Sequence changes in a minibinder against a cyclase/dehydrase

Let's begin with the surface that the binder covers. Our target is a cyclase/dehydrase, and the site combines two strands, the turn between them, a neighbouring loop and the beginning of a helix. It offers hydrophobic side chains to pack against, with arginines and exposed backbone groups nearby for hydrogen bonding.

Here is the target: MATIEHSEIIKASPERVFELLRRVEDFADYSDLIRSIDTLGNDRYRWHVRAVGMDWSFDVVVTEIQPPHVLAWESLEGVKNQGRYKLRAVPEGTEVELTLHYDIRNRLMEKAVNKAAKPLVGKVSRQILERVEARLHE

And here is the starting binder, 91 residues long: SLEEERIKREAIRLMNEKLEEFASRMAGGETFAQAKDHVNYLEVFEVAEKNEEFGAVFMDFHNVVEDNDDLSYEEFLALRDKTKGRIAALQ

In silico complex, binder last:
């Protein structure tokens, strides 16, 4: 099990930030490590991600939608993961907190692979928020 | 067991295929970074959990590839040949 915690201030209202984060399929445009995201209906998404020399696939479902403050998900298939964005208004815009747990299972190699993947998952997480902010200012 | 030997043979076959795919891409003009981005080790990773000796060899190779941005063709071939020798020793 690996955990990513990240916090960032985006210079836009929580409503505008939430609107872009809610468009989960658009995340494929925000990071070159995300090959594609397929919409499956009913708030379910199939992610195709390149990491640690492997093309991973996993399905998630959005489990909590509380506009403009909370967006959370959990895995259905593939790489086990769950995550939560929490948004709150601050003087400079919106503070976005991400908590993400993931677990790449392999009887022999999971410790090494989860550790090696951690900086890449962190990079993707930061790229998503950076691109959301960029998109909000164009 | 017979099943363990079958798994090991399949792991070695898969790994050799990926090593040759990588080398062939570079011989055909791709940079190390381009070949690295294309070659997919997921099947090798999945079979590696079924044989600890093979898994160690795979992880050593994988770590070198992931920790480098720009191996030359000759440097990659040296890594490939070292890896091939190690997996041949498992048979």

The effect of every mutation is inferred from a predicted complex, so structures and outcomes alike are computed rather than measured. Each variant is built on, and compared with, the best design so far, which we call the template.

1. Against the target, the F54L variant is predicted to perform far worse than the template. Binder F54, in helix 4, has no stable contact with the target, yet with leucine the binder cannot be placed reliably. Contacts don't explain this; perhaps the ring supports the binder's own fold.

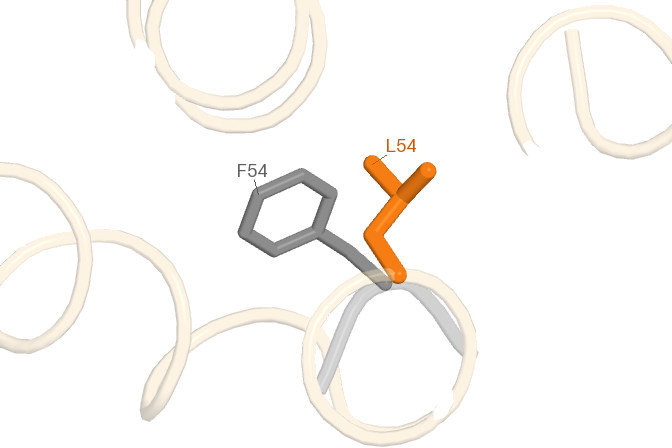
F54L is overlaid on the template's pose, old side chain gray and new orange, with no target residue (blue in other close-ups) near enough to draw. Throughout, dashed lines are the polar contacts of just the one model drawn; the discussion ignores those that don't recur across predictions.

2. With K36W, N40H and L42N together, binding is expected to fall sharply. In the template, the backbone of binder K36 hydrogen-bonds to target R50, N40 bonds to the backbone of target D55, and L42 rests against target M54 and W56. The variant has no dependable pose. Making position 42 polar plausibly hurts, but we cannot separate the three mutations.

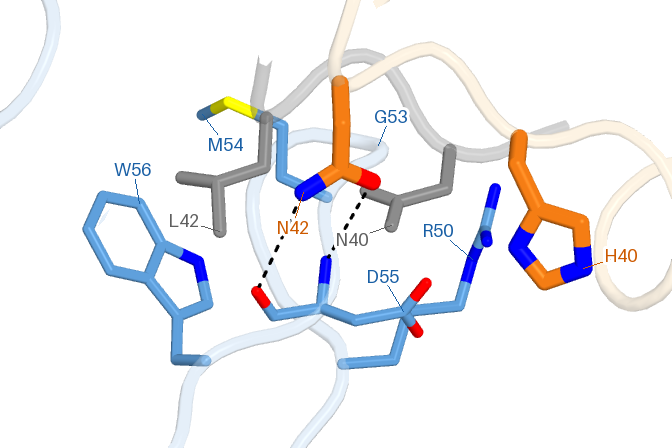
N40H and L42N appear with target R50, G53, M54, D55 and W56.

3. Put K50W on the binder, and predicted affinity drops steeply. Binder K50, in helix 3, only grazes target L108, and with tryptophan the docking becomes uncertain. So slight a contact explains little, though the bulky ring may be hard to accommodate.

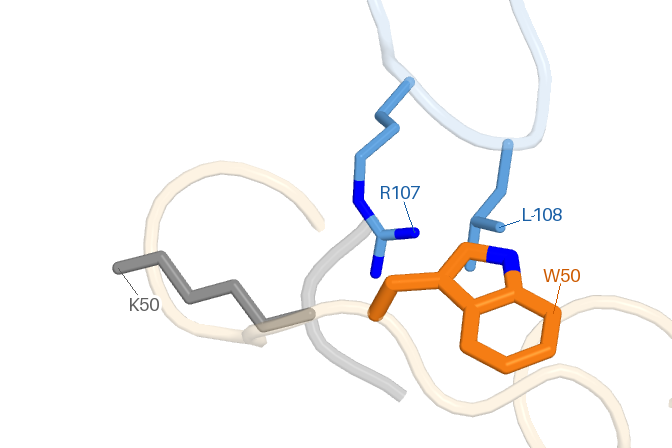
K50W is overlaid on the template's pose beside target R107 and L108.

4. E49R greatly weakens predicted binding. Binder E49, also in helix 3, lies against target N106 and makes two hydrogen bonds with target R107, each involving one partner's backbone. With arginine, no convincing complex emerges. A reasonable inference is that a positive charge sits poorly beside that target arginine.

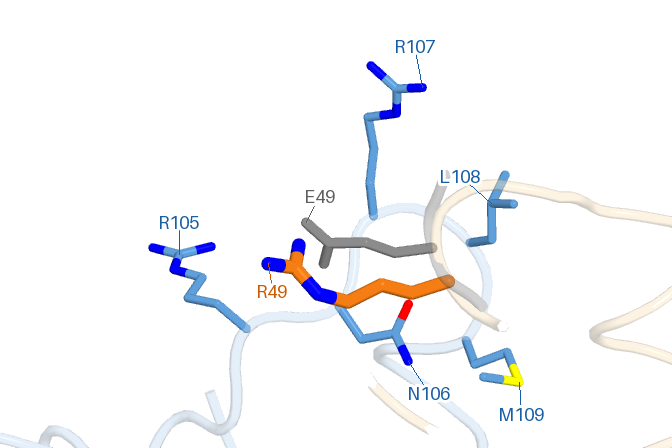
E49R is shown with the target loop from R105 to M109.

5. The V39Y variant performs far worse than the template in the prediction. Binder V39, in the loop after helix 2, hydrogen-bonds to target R50 through its backbone. Tyrosine could make the same bond, yet the binder's placement is unresolved, so the larger side chain may disturb the loop's shape.

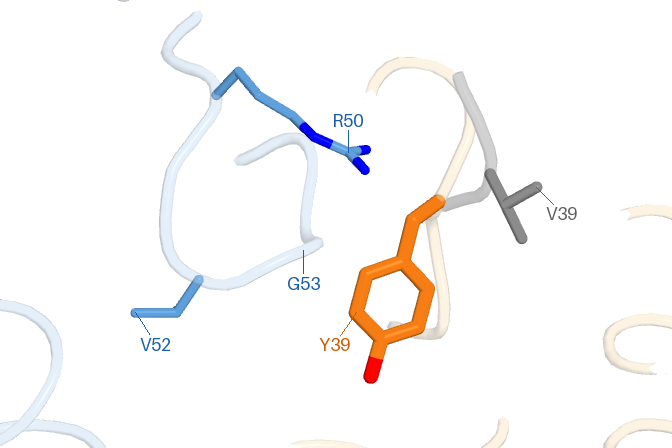
V39Y is laid onto the template's pose near target R50, V52 and G53.

6. Once we introduce N40E, binding is expected to decrease greatly. In that same binder loop, N40 touches target D55 and hydrogen-bonds to its backbone. Glutamate gives no trustworthy pose. It is longer, lacks the amide's hydrogen-bond donor and brings negative charge toward an aspartate, any of which could matter.

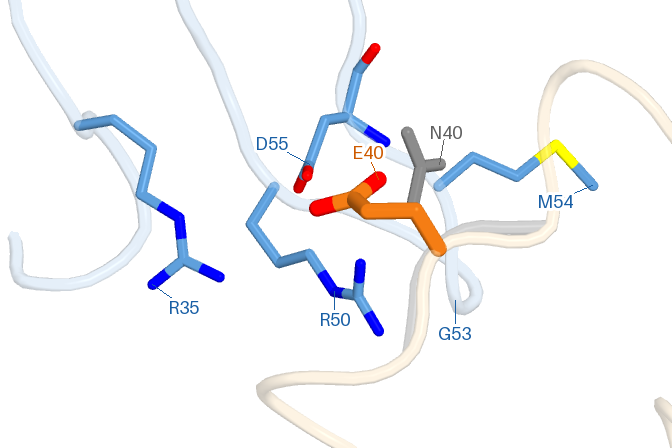
N40E is overlaid on the template's pose with target R35, R50, G53, M54 and D55.

7. With Y41A on the binder, computed affinity is much lower. Binder loop residue Y41 lies against target G53, and their backbones share a hydrogen bond. Alanine leaves the binding mode undetermined, suggesting that the ring supplies useful packing or holds the loop in position.

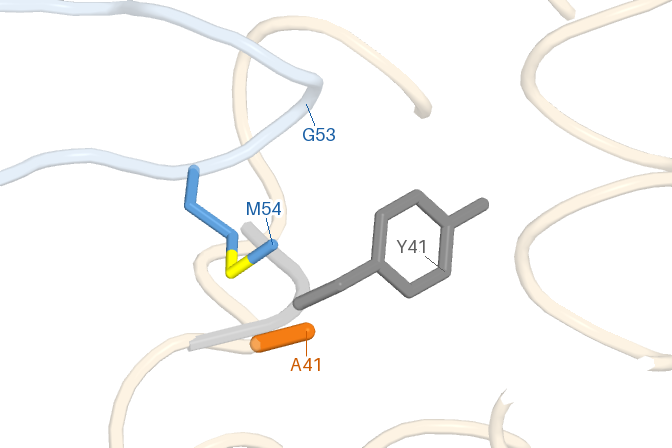
Y41A appears beside target G53 and M54.

8. D37E, L42F and F45L together severely weaken modelled binding. In the template, binder D37 forms a salt bridge and a backbone hydrogen bond with target R35. Binder L42 and F45 both cover target M54 and W56, and F45 also reaches target I104, N106, M109 and V113. The variant cannot be docked with confidence. Shrinking the well-connected F45 is a plausible cause, but no mutation is isolated here.

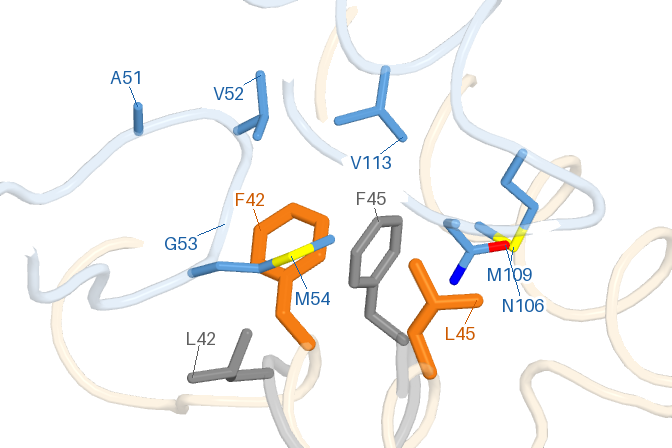
F45L and L42F are laid onto the template's pose near target residues including M54, N106, M109 and V113.

9. The variant with H38K, H62M and E66W is predicted to perform better than the template. Binder position 38 only brushes target R50, before and after. In helix 4, H62 packed against target V52 and hydrogen-bonded to its backbone, whereas M62 hardly reaches it. W66 now makes that bond, keeps the contact E66 had with V52, and extends to target A112, V113 and A116. The indole seems suited to bridging turn and helix, offering both a donor and a broad hydrophobic face. Although binder Y41 loses its packing against target G53, all three mutations go forward in the new template.

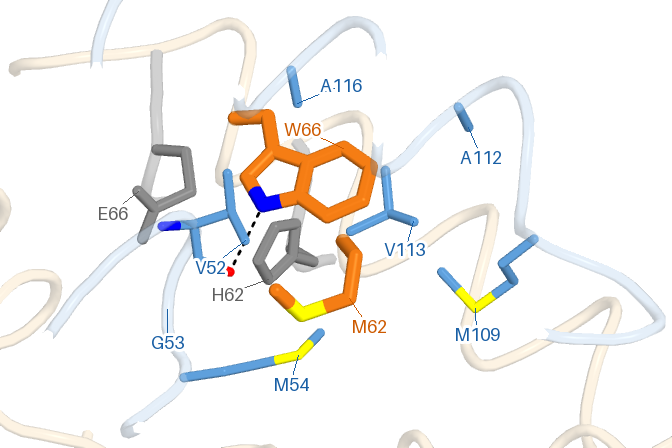
E66W and H62M are shown with target residues including V52, A112, V113 and A116.

10. With the reversion M62H, binding is expected to decrease. Histidine recovers its packing and hydrogen bond with target V52, but binder W66 loses target A112, V113 and A116 while gaining G53. We can infer that methionine helps by leaving tryptophan room to lie against the helix. M62 stays.

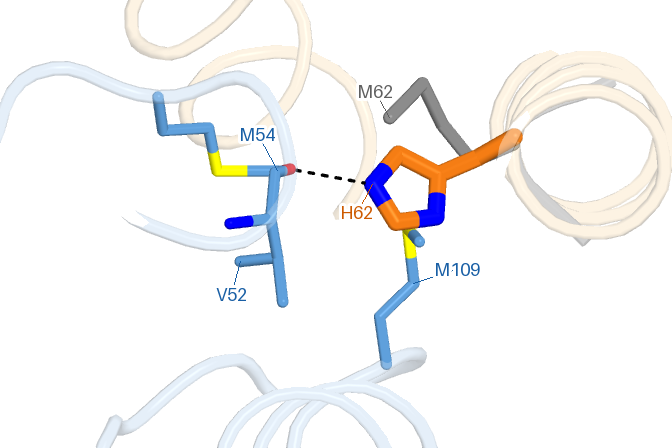
M62H appears with target V52, M54 and M109.

11. Put V39D, N40L and N51V into the binder's loops, and predicted affinity falls far below the template's. Binder V39 and N40 hydrogen-bonded to target R50 and D55 respectively, while N51 just skimmed target L108. Now no reliable arrangement is found. Leucine cannot make the asparagine's side-chain bond, though any of the three mutations may contribute.

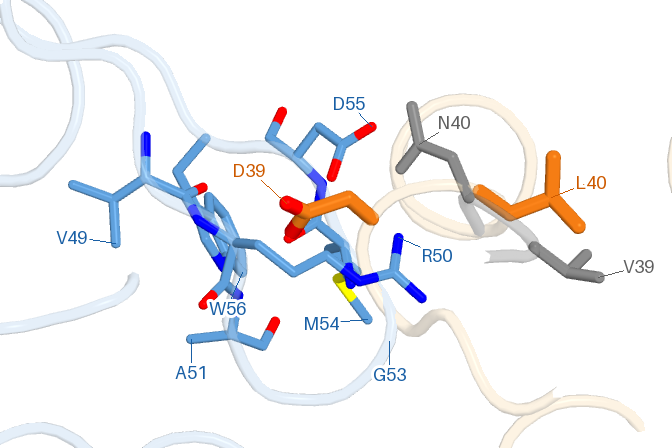
N40L and V39D are overlaid on the template's pose near target residues including R50, M54 and D55.

12. W66M greatly weakens predicted binding. Methionine still touches target V52, but loses the hydrogen bond and the reach to target A112, V113 and A116. Farther away, binder E49 loosens its hold on target R107, and F58 leaves target M109. Hydrophobic character alone appears insufficient at position 66.

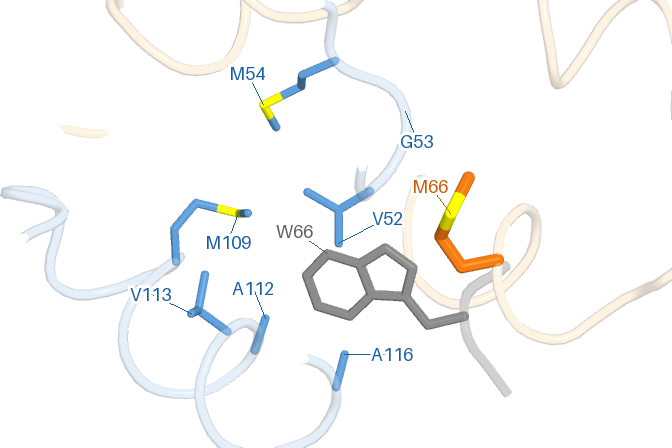
W66M is shown with target residues including V52, M109, A112, V113 and A116.

13. Against the target, D37E on its own is predicted to perform better than the template. By now, binder D37 in helix 2 hydrogen-bonds through its backbone to target R50, and glutamate does the same. Nearby, binder Y41 regains its packing against target G53. The unchanged direct contact doesn't explain the gain, but the adjoining loop may settle more favorably. E37 joins the template, and variant 8 reminds us that a combination can hide a useful mutation.

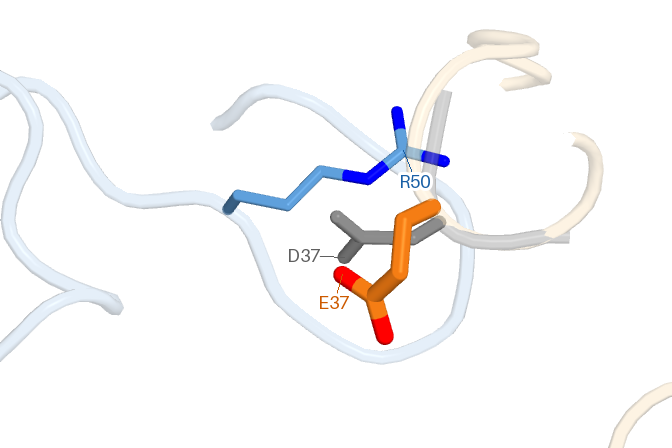
D37E appears beside target R50.

14. When L42R, W66M and F76Y are combined, binding is expected to drop sharply. Binder R42 keeps target M54 and bonds to the backbone of target D55, but gives up W56, while binder N40 loses its own contacts with D55. M66 touches only target V52, and position 76, in binder helix 5, has no lasting target contact either way. New contacts, including a salt bridge from binder E37 to target R35, apparently fail to compensate. W66M was already costly alone, so we cannot judge the other two.

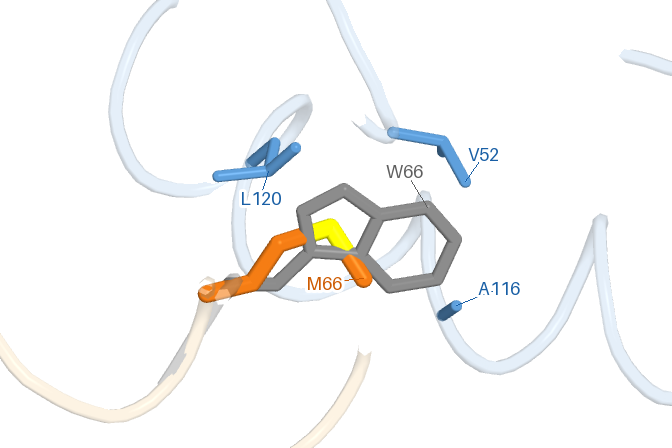
W66M is shown with the old binder laid onto the new pose, near target V52, A116 and L120.

15. With K36D, F45H and M62I on the binder, modelled affinity is greatly reduced. Binder K36 bonded through its backbone to target R50, F45 spanned the hydrophobic patch, and M62 scarcely met target V52. The variant settles into no clear pose. A smaller, more polar ring at 45 probably suits that patch poorly, although the other mutations may share the cost.

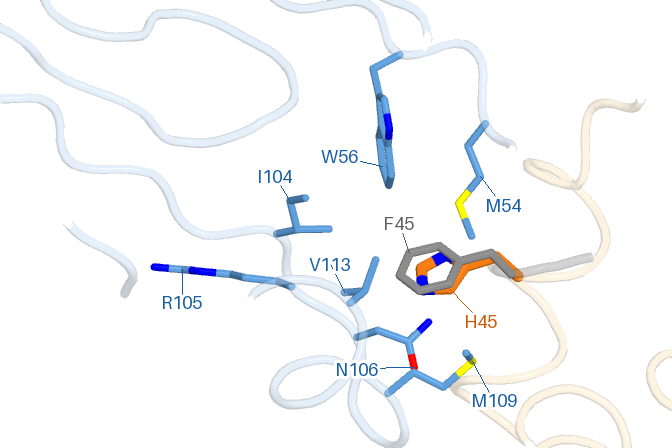
F45H is overlaid on the template's pose with target residues including M54, W56, I104, M109 and V113.

16. W66M, now alone on the template carrying E37, again greatly weakens predicted binding. Of the tryptophan's contacts, only packing against target V52 survives. Binder F45 also loses target V113, and E49 loses some of its contacts with target R107. As in variant 12, the tryptophan seems to steady the interface well beyond its own neighbours.

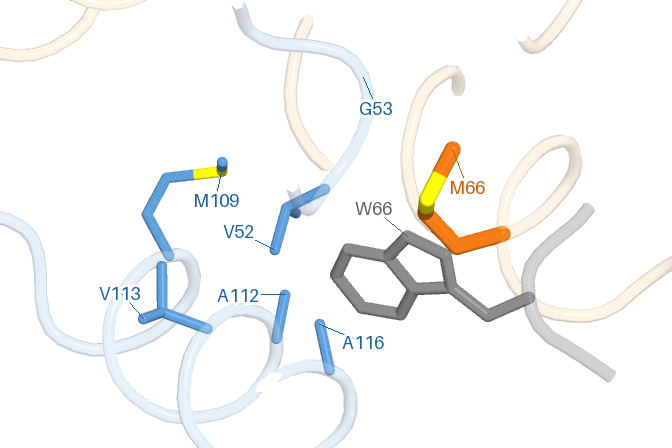
W66M appears with target V52, G53, M109, A112, V113 and A116.

The best design overall is variant 13, carrying D37E, H38K, H62M and E66W. It is predicted to bind far better than the start, and its interface is modelled with confidence.

Here is its sequence: SLEEERIKREAIRLMNEKLEEFASRMAGGETFAQAKEKVNYLEVFEVAEKNEEFGAVFMDFMNVVWDNDDLSYEEFLALRDKTKGRIAALQ

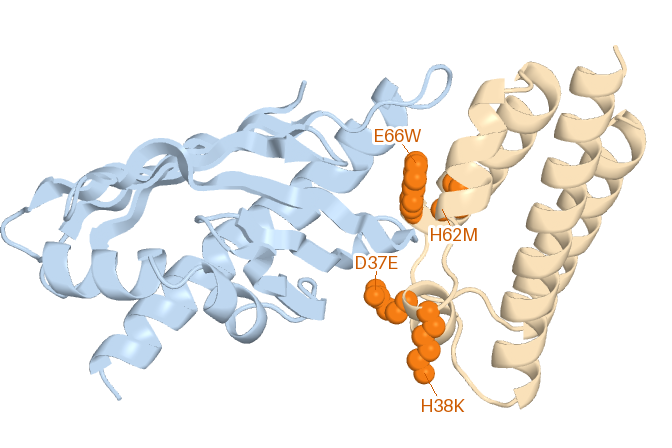
The whole final complex has the target in pale blue and the binder in pale orange, with side chains that differ from the start as orange spheres.

So what does this target want from a binder? The predictions favor two aromatic anchors. Binder F45, flanked by L42, covers the hydrophobic patch around target M54 and W56, though we have seen those two changed only in combinations. Binder W66 hydrogen-bonds to the backbone of target V52 and reaches the target helix, doing best with a flexible methionine at 62 rather than histidine.

Around those anchors, the predictions favor glutamate at binder position 37, an intact V39, N40 and Y41 loop to hydrogen-bond along the target's strands and turn, and an acidic E49 beside target R107. They argue against extra bulk at binder positions 39 and 50, an acid at 40, a positive charge at 49, and trading the rings at 41, 54 or 66 for smaller side chains, even where the ring has no steady contact with the target.